Designing a nanobody against a surface-adhesin protein E-like domain from Silvimonas

The target is a surface-adhesin protein E-like domain-containing protein from Silvimonas, possibly one domain of a longer chain, and the binder is a nanobody. Residues are numbered sequentially along each chain as shown, not by an antibody scheme.

Target sequence: MLPLLLATTLFSLDGTNQIDMDSVKRMGNVVTVRMATSGLKLDKDPRIANALSDLELDCTAHKARIVDSFYFDQGYKLVNKTPPHDSKLTPYTDDSVFALVEAKLCDVPALLPAPAPASTK

Starting binder sequence, the first reference: EVQLVESGGGLVQPGGSLRLSCAASGRTFSDYVMAWFRQAPGQEREFVAGIGRSSGTTLYADSVRGRFTNSRDNSKNTLYLQMNSLRAEDTAVYYCAADLFGLGLLSPDENDYGYWGQGTLVTVSS

Predicted starting complex, target first:
Amino acid sequence: MLPLLLATTLFSLDGTNQIDMDSVKRMGNVVTVRMATSGLKLDKDPRIANALSDLELDCTAHKARIVDSFYFDQGYKLVNKTPPHDSKLTPYTDDSVFALVEAKLCDVPALLPAPAPASTK
Amino acid sequence: EVQLVESGGGLVQPGGSLRLSCAASGRTFSDYVMAWFRQAPGQEREFVAGIGRSSGTTLYADSVRGRFTNSRDNSKNTLYLQMNSLRAEDTAVYYCAADLFGLGLLSPDENDYGYWGQGTLVTVSS
């Protein structure tokens, strides 16, 4: 668990991805949220094991992007981040992490059942 | 964890066709969004085509739409790029890529991909 997330409410989307429920911001149809990812193993940098990613989701257009990612080693030391870039909102498939984010954060009435645990992959 | 190897590059005349393959090994191929990128000498790497975890959802760069077809065969752990009506500007090293774990984003942004092949050269010349 990243130290920055110790005092926040995490919701598990699946076995490796959790969203910080206290980071959720809503502006019209657009939702932003910070996601923590564990168990990473990337070719370009074998030190990387964990990430924090800032996600943006347009609940009406059903499009999303990763705004920025911060990459950490197994001991949660920052080892890299995405360079400044102009990411675009893009469609996502029904089986994506973004579909799970949509299900949790888009158009969720106050009376819905308690959030379901993230499904095991 | 997934290892990717491209093949099928070569020399082809303008207007010709070529089919690239990307063989995947390691972890389950069907868990990944897959994409093709290309890089011409002196240019930035650019997105060519992407395909969702199933063969049903695809995204193409405007420059290749209508000429290239991205497909996958999950039973063979193989990604394909059928390139038709080739032009000189299609000359590049073509790379196969797989998305970051668990994300499943069908994205034109190379930063959303965590696993890459070594590339295969396509030359379109008379």

All structures and binding effects described here come from computer models, not from experiments, so each one is a prediction.

The first step pairs R53M in CDR2 with N111L in CDR3. Computed for R53M plus N111L: far tighter binding to the target, so both mutations are carried into the new reference. In the starting design, R53 hydrogen-bonds to the backbone of target D95 and rests against that residue; M53 has no steady contact in its place. At the other site, N111 only grazes target Y71, T82, P83 and H85, while L111 settles against P83 and H85. Nearby, F101 of the binder gains contacts with target N17, M35 and I66, though L103 and L106 each lose a backbone hydrogen bond. A larger nonpolar side chain at 111 may account for some of the gain, but the two mutations are not separated.

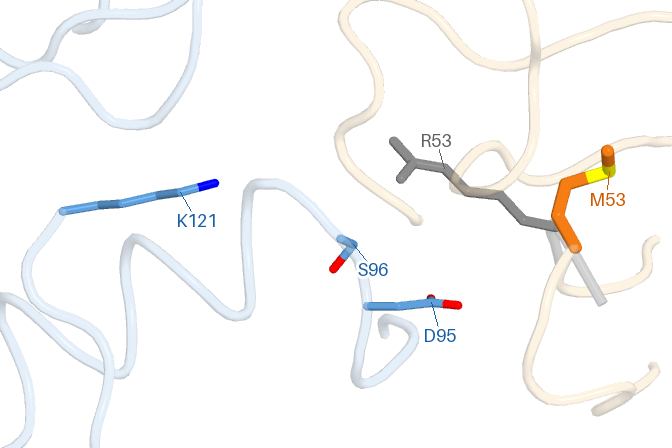
Close-up of R53M near target residues D95, S96 and K121, with the old side chain in gray, the new one in orange and the target's residues in blue. Here and below, any dashes link polar atoms that lie close in one sampled model; the text follows the consensus of the predictions, so the two can differ.

The next step tries R27H in CDR1 and L100F in CDR3. Relative to the reference, R27H with L100F is predicted to make the interaction with the target far weaker, and neither is kept. R27 has no steady contact with the target to begin with, whereas L100 lies against target L42, a nonpolar loop residue. With the mutations in place, the model finds no binding arrangement it trusts, so there are no new contacts to compare. The bulkier ring at 100 may fit poorly beside L42, but R27H could also contribute.

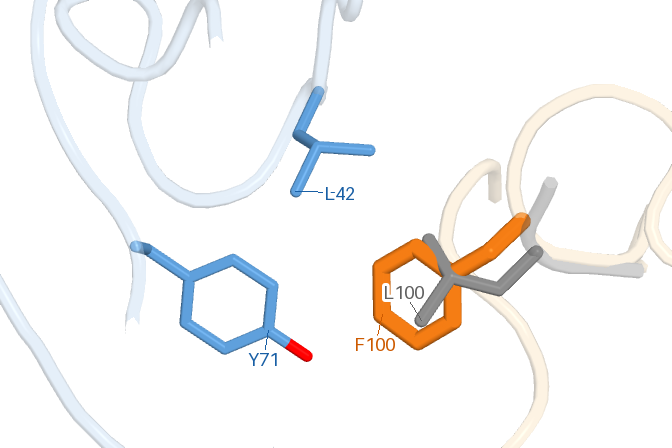
Close-up of L100F near target residues L42 and Y71.

R27S now comes together with L103Y in CDR3. In terms of binding the target, this pair presumably makes the binder far inferior to the reference, which stays as it is. Position 27 makes no steady contact before or after. L103 sits against target M35, I66, V97 and F98, and its backbone bonds to S96 and F98. Y103 keeps all four of those neighbors, adds N17 and T37, and hydrogen-bonds to T37. On paper that is a richer set of contacts, so the contacts do not explain the large predicted loss. F101 does give up its backbone hydrogen bond to N17 and its contact with M35.

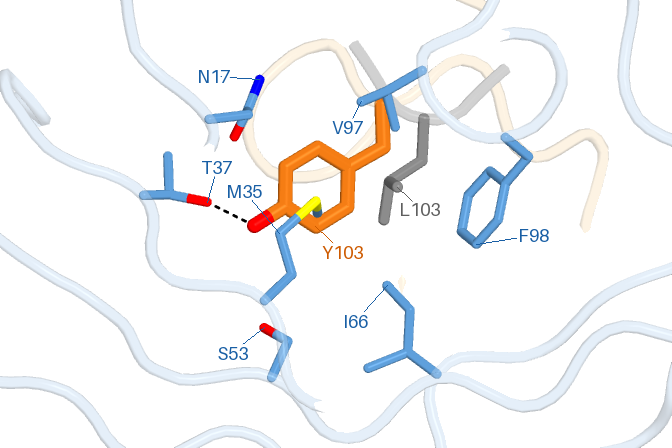
Close-up of L103Y near target residues N17, M35, T37, S53, I66, V97 and F98.

Two CDR3 positions change in the following step, L105V and Y115M. Computed for L105V plus Y115M: far weaker binding to the target, and both are dropped. In the reference, L105 fills a largely nonpolar site formed by target A64, T90 and F98, and Y115 rests on L42. The model gives no dependable placement for the double mutant. Valine is smaller than leucine and may fill the site less well, though Y115M cannot be ruled out as the cause.

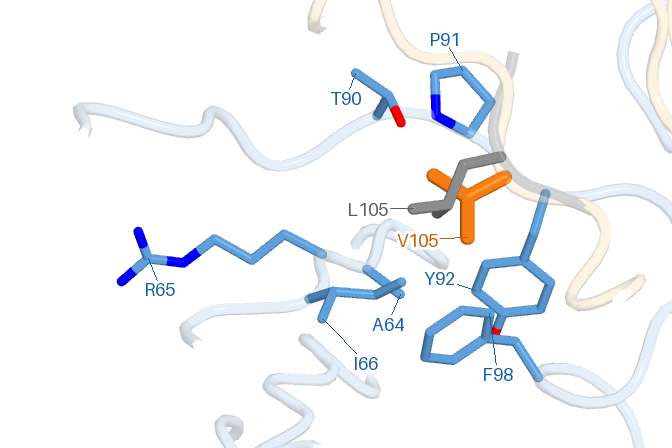
Close-up of L105V near target residues A64, R65, I66, T90, P91, Y92 and F98.

G102W and L105D, both in CDR3, are tried next. Relative to the reference, the pair is predicted to make the interaction with the target weaker, so the reference is unchanged. G102 contributes only a backbone-to-backbone hydrogen bond with target V97. W102 reaches much more: it contacts M35, S53, I66, V97 and F98 and hydrogen-bonds to T37, while its backbone bonds to S53 and S69. D105, however, leaves A64, T90 and F98 and only grazes H85 and S87, and the whole binder takes up a different pose. A likely reason is that a charged aspartate is poorly suited to the nonpolar surroundings that leucine occupies.

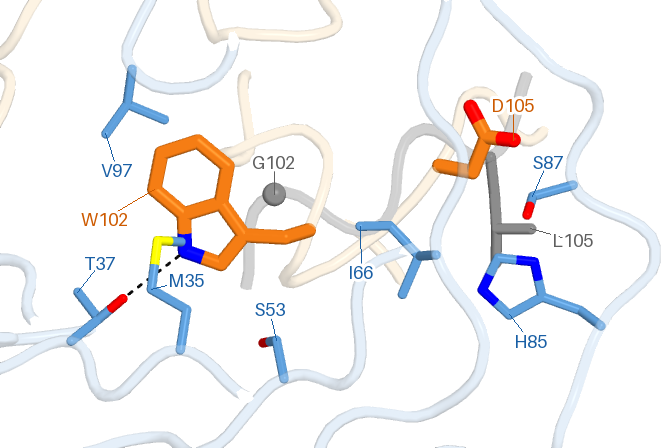
Close-up of G102W and L105D near target residues M35, T37, S53, I66, H85, S87 and V97, with the old binder laid onto the new pose.

The next pair is F101L and L105R, again in CDR3. In terms of binding the target, it presumably makes the binder far inferior to the reference, and neither mutation is adopted. F101 touches target M35, T37, L40, A51, I66 and Y71 and has a backbone hydrogen bond to N17; L105 holds its place against A64, T90 and F98. The variant yields no reliable complex, so the fate of these contacts is unknown. Arginine's charge and length may both be unwelcome at 105, but the smaller side chain at 101 changes at the same time.

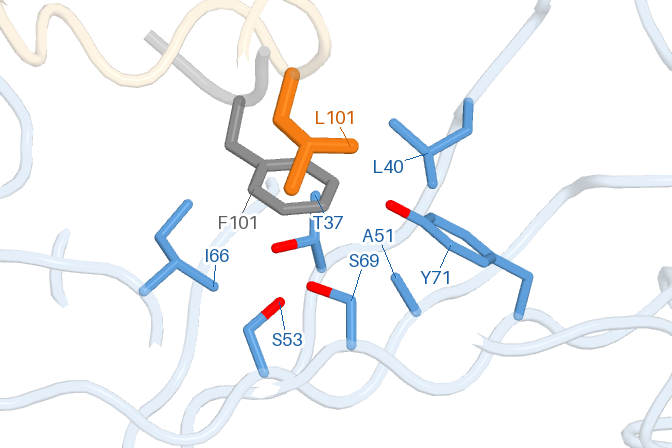
Close-up of F101L near target residues T37, L40, A51, S53, I66, S69 and Y71.

L100W in CDR3 is then combined with G114I near the end of the same loop. Computed for L100W plus G114I: far weaker binding to the target, and the reference carries on without them. W100 gives up L42 and contacts target T37, A51 and Y71 instead. I114 takes over L42 and also meets Y71, where G114 had merely brushed L42 and D43. Both new side chains touch the target, so the contacts alone do not show why the prediction is so poor.

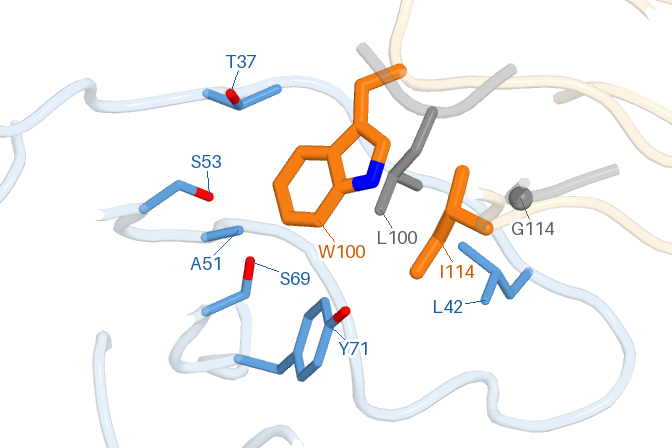
Close-up of L100W and G114I near target residues T37, L42, A51, S53, S69 and Y71.

The next step swaps two CDR3 leucines for isoleucine, L105I and L111I. Relative to the reference, the two are predicted to make the interaction with the target far weaker, and both leucines remain. L105 lies among A64, T90 and F98, and L111 against P83 and H85. No trustworthy pose emerges for the variant. Isoleucine is as nonpolar as leucine but differently branched, so shape may matter here; the step does not say at which position.

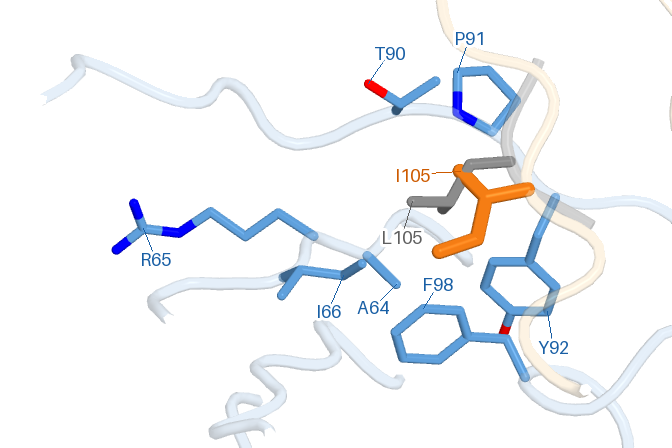
Close-up of L105I near target residues A64, R65, I66, T90, P91, Y92 and F98, with the variant laid onto the earlier design's pose.

P108E and Y115E place two acidic side chains in CDR3. In terms of binding the target, they presumably make the binder superior to the reference, and both are carried forward. P108 has no steady contact, while E108 forms a salt bridge with target K88 and also touches T90. At 115, tyrosine's contact with L42 gives way to a glutamate that hydrogen-bonds to the backbone of D43, despite sitting close to that residue's like charge. F101 loses its backbone bond to N17 and its contacts with M35 and T37, while L59 gains T90 and P91. The pairing of opposite charges at K88 is a plausible source of the gain, though neither mutation is tested alone.

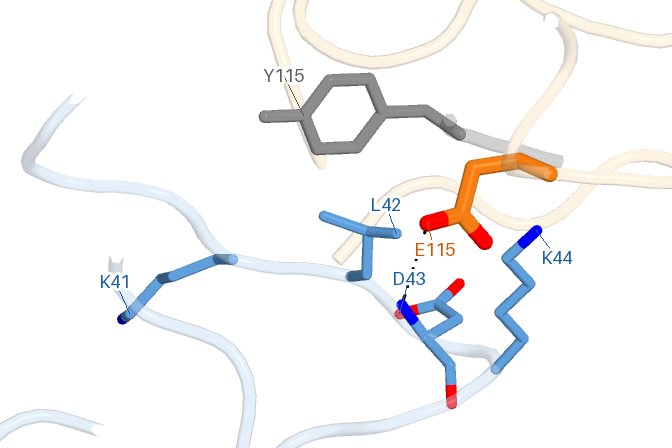
Close-up of Y115E near target residues K41, L42, D43 and K44.

S55D in CDR2 and L105F in CDR3 follow. Computed for S55D plus L105F: far weaker binding to the target, and neither is kept. S55 only skims target T93, whereas L105 now contacts A64, R65, I66 and F98. The model cannot place the variant with confidence. Phenylalanine is nonpolar but larger than leucine and may be too big for this site, with S55D as a possible second cause.

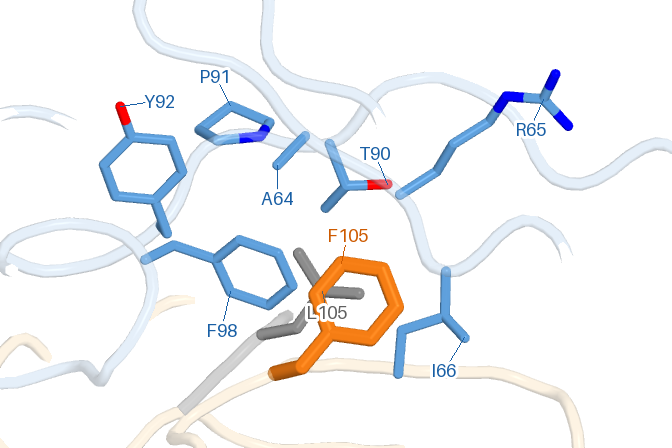
Close-up of L105F near target residues A64, R65, I66, T90, P91, Y92 and F98.

Next, G104F is paired with L111I, both in CDR3. Relative to the reference, they are predicted to make the interaction with the target far weaker, so G104 and L111 stay. G104 pairs backbone to backbone with target T93, and L111 rests on P83 and H85. Again there is no credible arrangement to inspect. Glycine has no side chain, so a bulky ring at 104 may disturb the close backbone pairing, but L111I may also play a part.

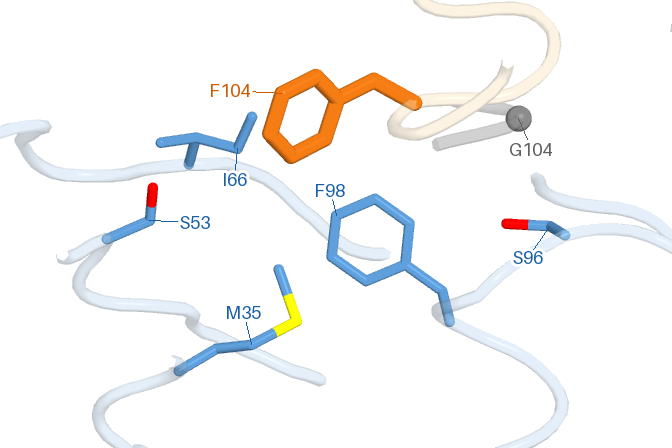
Close-up of G104F near target residues M35, S53, I66, S96 and F98.

S54R in CDR2 is combined with L105P in CDR3. In terms of binding the target, the pair presumably makes the binder far inferior to the reference, which is retained. S54 hydrogen-bonds to target D95, and L105 sits among A64, R65, I66 and F98. The model offers no firm pose for the variant. Proline is smaller and more rigid than leucine and may not fill this site, but the loss of S54 is mixed into the same result.

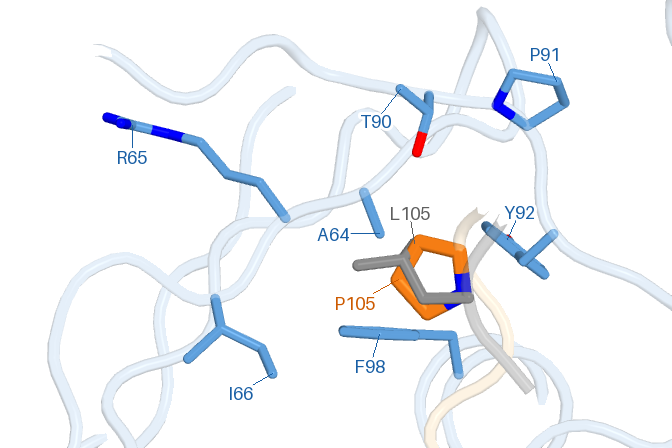
Close-up of L105P near target residues A64, R65, I66, T90, P91, Y92 and F98.

F101L returns, this time with E115F. Computed for F101L plus E115F: essentially unaltered binding to the target, and the reference is left as it was. F101 touches target L40, A51 and Y71; L101 keeps only L40. E115 gives up its hydrogen bond to the D43 backbone, and F115 rests on L42 instead. Position 115 thus trades a polar contact for a nonpolar one, which may help to keep the balance.

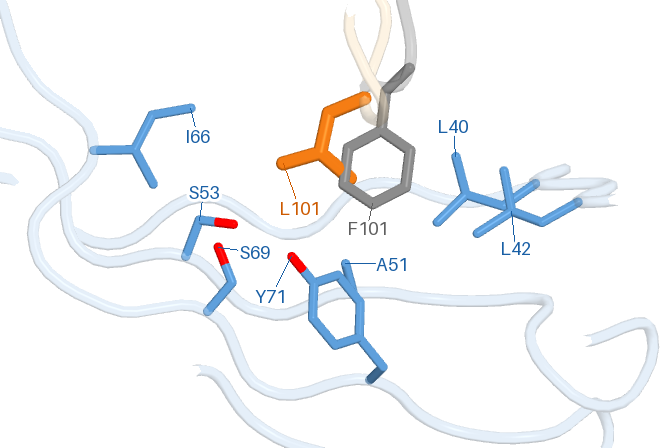
Close-up of F101L near target residues L40, L42, A51, S53, I66, S69 and Y71.

L105F also returns, now beside D112V in CDR3. Relative to the reference, the pair is predicted to make the interaction with the target far weaker, and both are discarded. L105 holds A64, R65, I66 and F98, while D112 lies against I66. Once more the model settles on no convincing complex. Phenylalanine's extra size at 105 remains a reasonable suspect, but D112V changes a contact residue too.

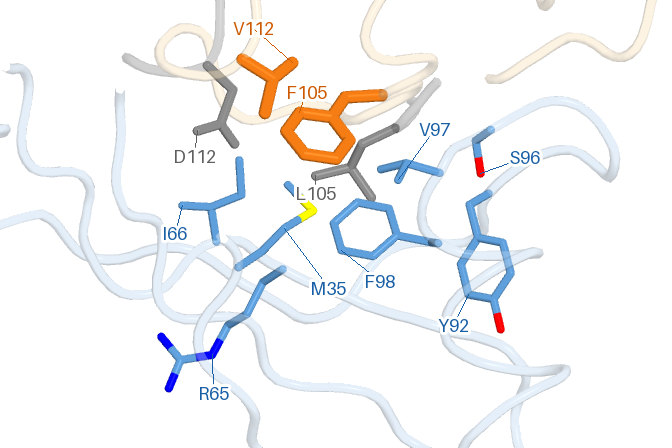
Close-up of L105F and D112V near target residues M35, R65, I66, Y92, S96, V97 and F98.

F101L is next joined by G102H. In terms of binding the target, the two presumably make the binder superior to the reference, and both are carried forward. L101 keeps L40 but loses A51 and Y71, and H102 only grazes L40 and V97, where G102 had no steady contact. Other changes lie elsewhere: Q3 hydrogen-bonds to target D43, E1 moves from D43 to K41, and L103 gains a backbone pairing with F98, while E115 no longer rests on D43. The new side chains' own contacts do not explain the improvement, and the step does not divide the credit.

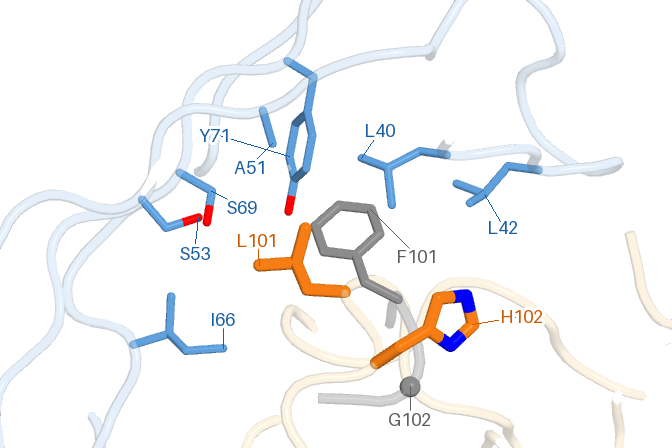
Close-up of F101L and G102H near target residues L40, L42, A51, S53, I66, S69 and Y71.

G52N in CDR2 and G114L in CDR3 replace two glycines. Computed for G52N plus G114L: far weaker binding to the target, and neither is adopted. G52 merely skims target T93, while N52 hydrogen-bonds to it. L114 gains solid contact with L42 and Y71. In exchange, E1 loses K41, Q3 loses its bond to D43 and M53 loses D95. These losses seem modest beside the size of the predicted drop, so the contacts leave it largely unexplained.

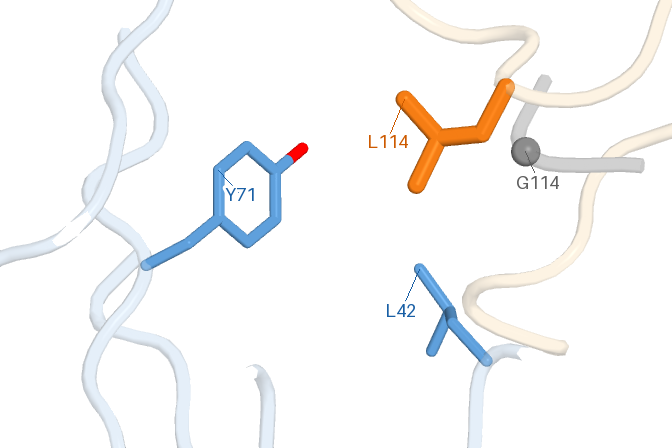
Close-up of G114L near target residues L42 and Y71.

The best design overall is therefore the reference reached with F101L and G102H. It carries R53M, F101L, G102H, P108E, N111L and Y115E, and is predicted to bind far better than the starting design, with an interface the model places confidently.

Final binder sequence: EVQLVESGGGLVQPGGSLRLSCAASGRTFSDYVMAWFRQAPGQEREFVAGIGMSSGTTLYADSVRGRFTNSRDNSKNTLYLQMNSLRAEDTAVYYCAADLLHLGLLSEDELDYGEWGQGTLVTVSS

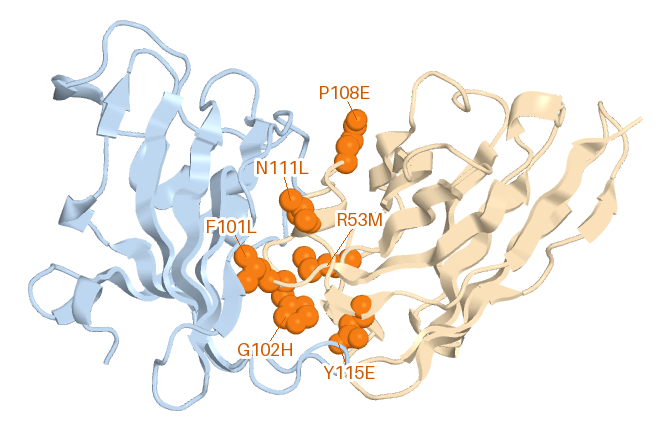
The whole final complex, with the target in pale blue, the binder in pale orange and the side chains that differ from the starting design as orange spheres.

What the predictions favor for this target is a CDR3 built around well-fitted leucines. L105 sits against target A64, R65, I66 and F98, and every replacement tried there, whether valine, isoleucine, phenylalanine, proline, aspartate or arginine, comes with a worse result. Each had a partner mutation, so the evidence is consistent rather than conclusive, but keeping leucine is the safest choice. L103, against M35, I66, V97 and F98, and L100, against L42 and Y71, also look best left alone: tyrosine at 103 and phenylalanine or tryptophan at 100 all appear in steps that lose. At 111, leucine against P83 and H85 belongs to an improved pair, while isoleucine appears only in losing ones.

Charge is favored at the edge, where it can meet an opposite charge, as E108 does with K88. Position 115 is more tolerant, since glutamate and phenylalanine give similar results in their respective pairs. Position 101 accepts leucine in two of its three pairings, and 102 accepts histidine alongside it.

The glycines at 104 and 114 are best kept, because bulky replacements accompany large predicted losses, even where they add contacts at 114. G52 earns the same caution on thinner evidence. The broader lesson is that more contacts do not guarantee a better prediction: Y103, W100 and L114 all touch more of the target than the residues they replace, and all belong to variants predicted to be far worse.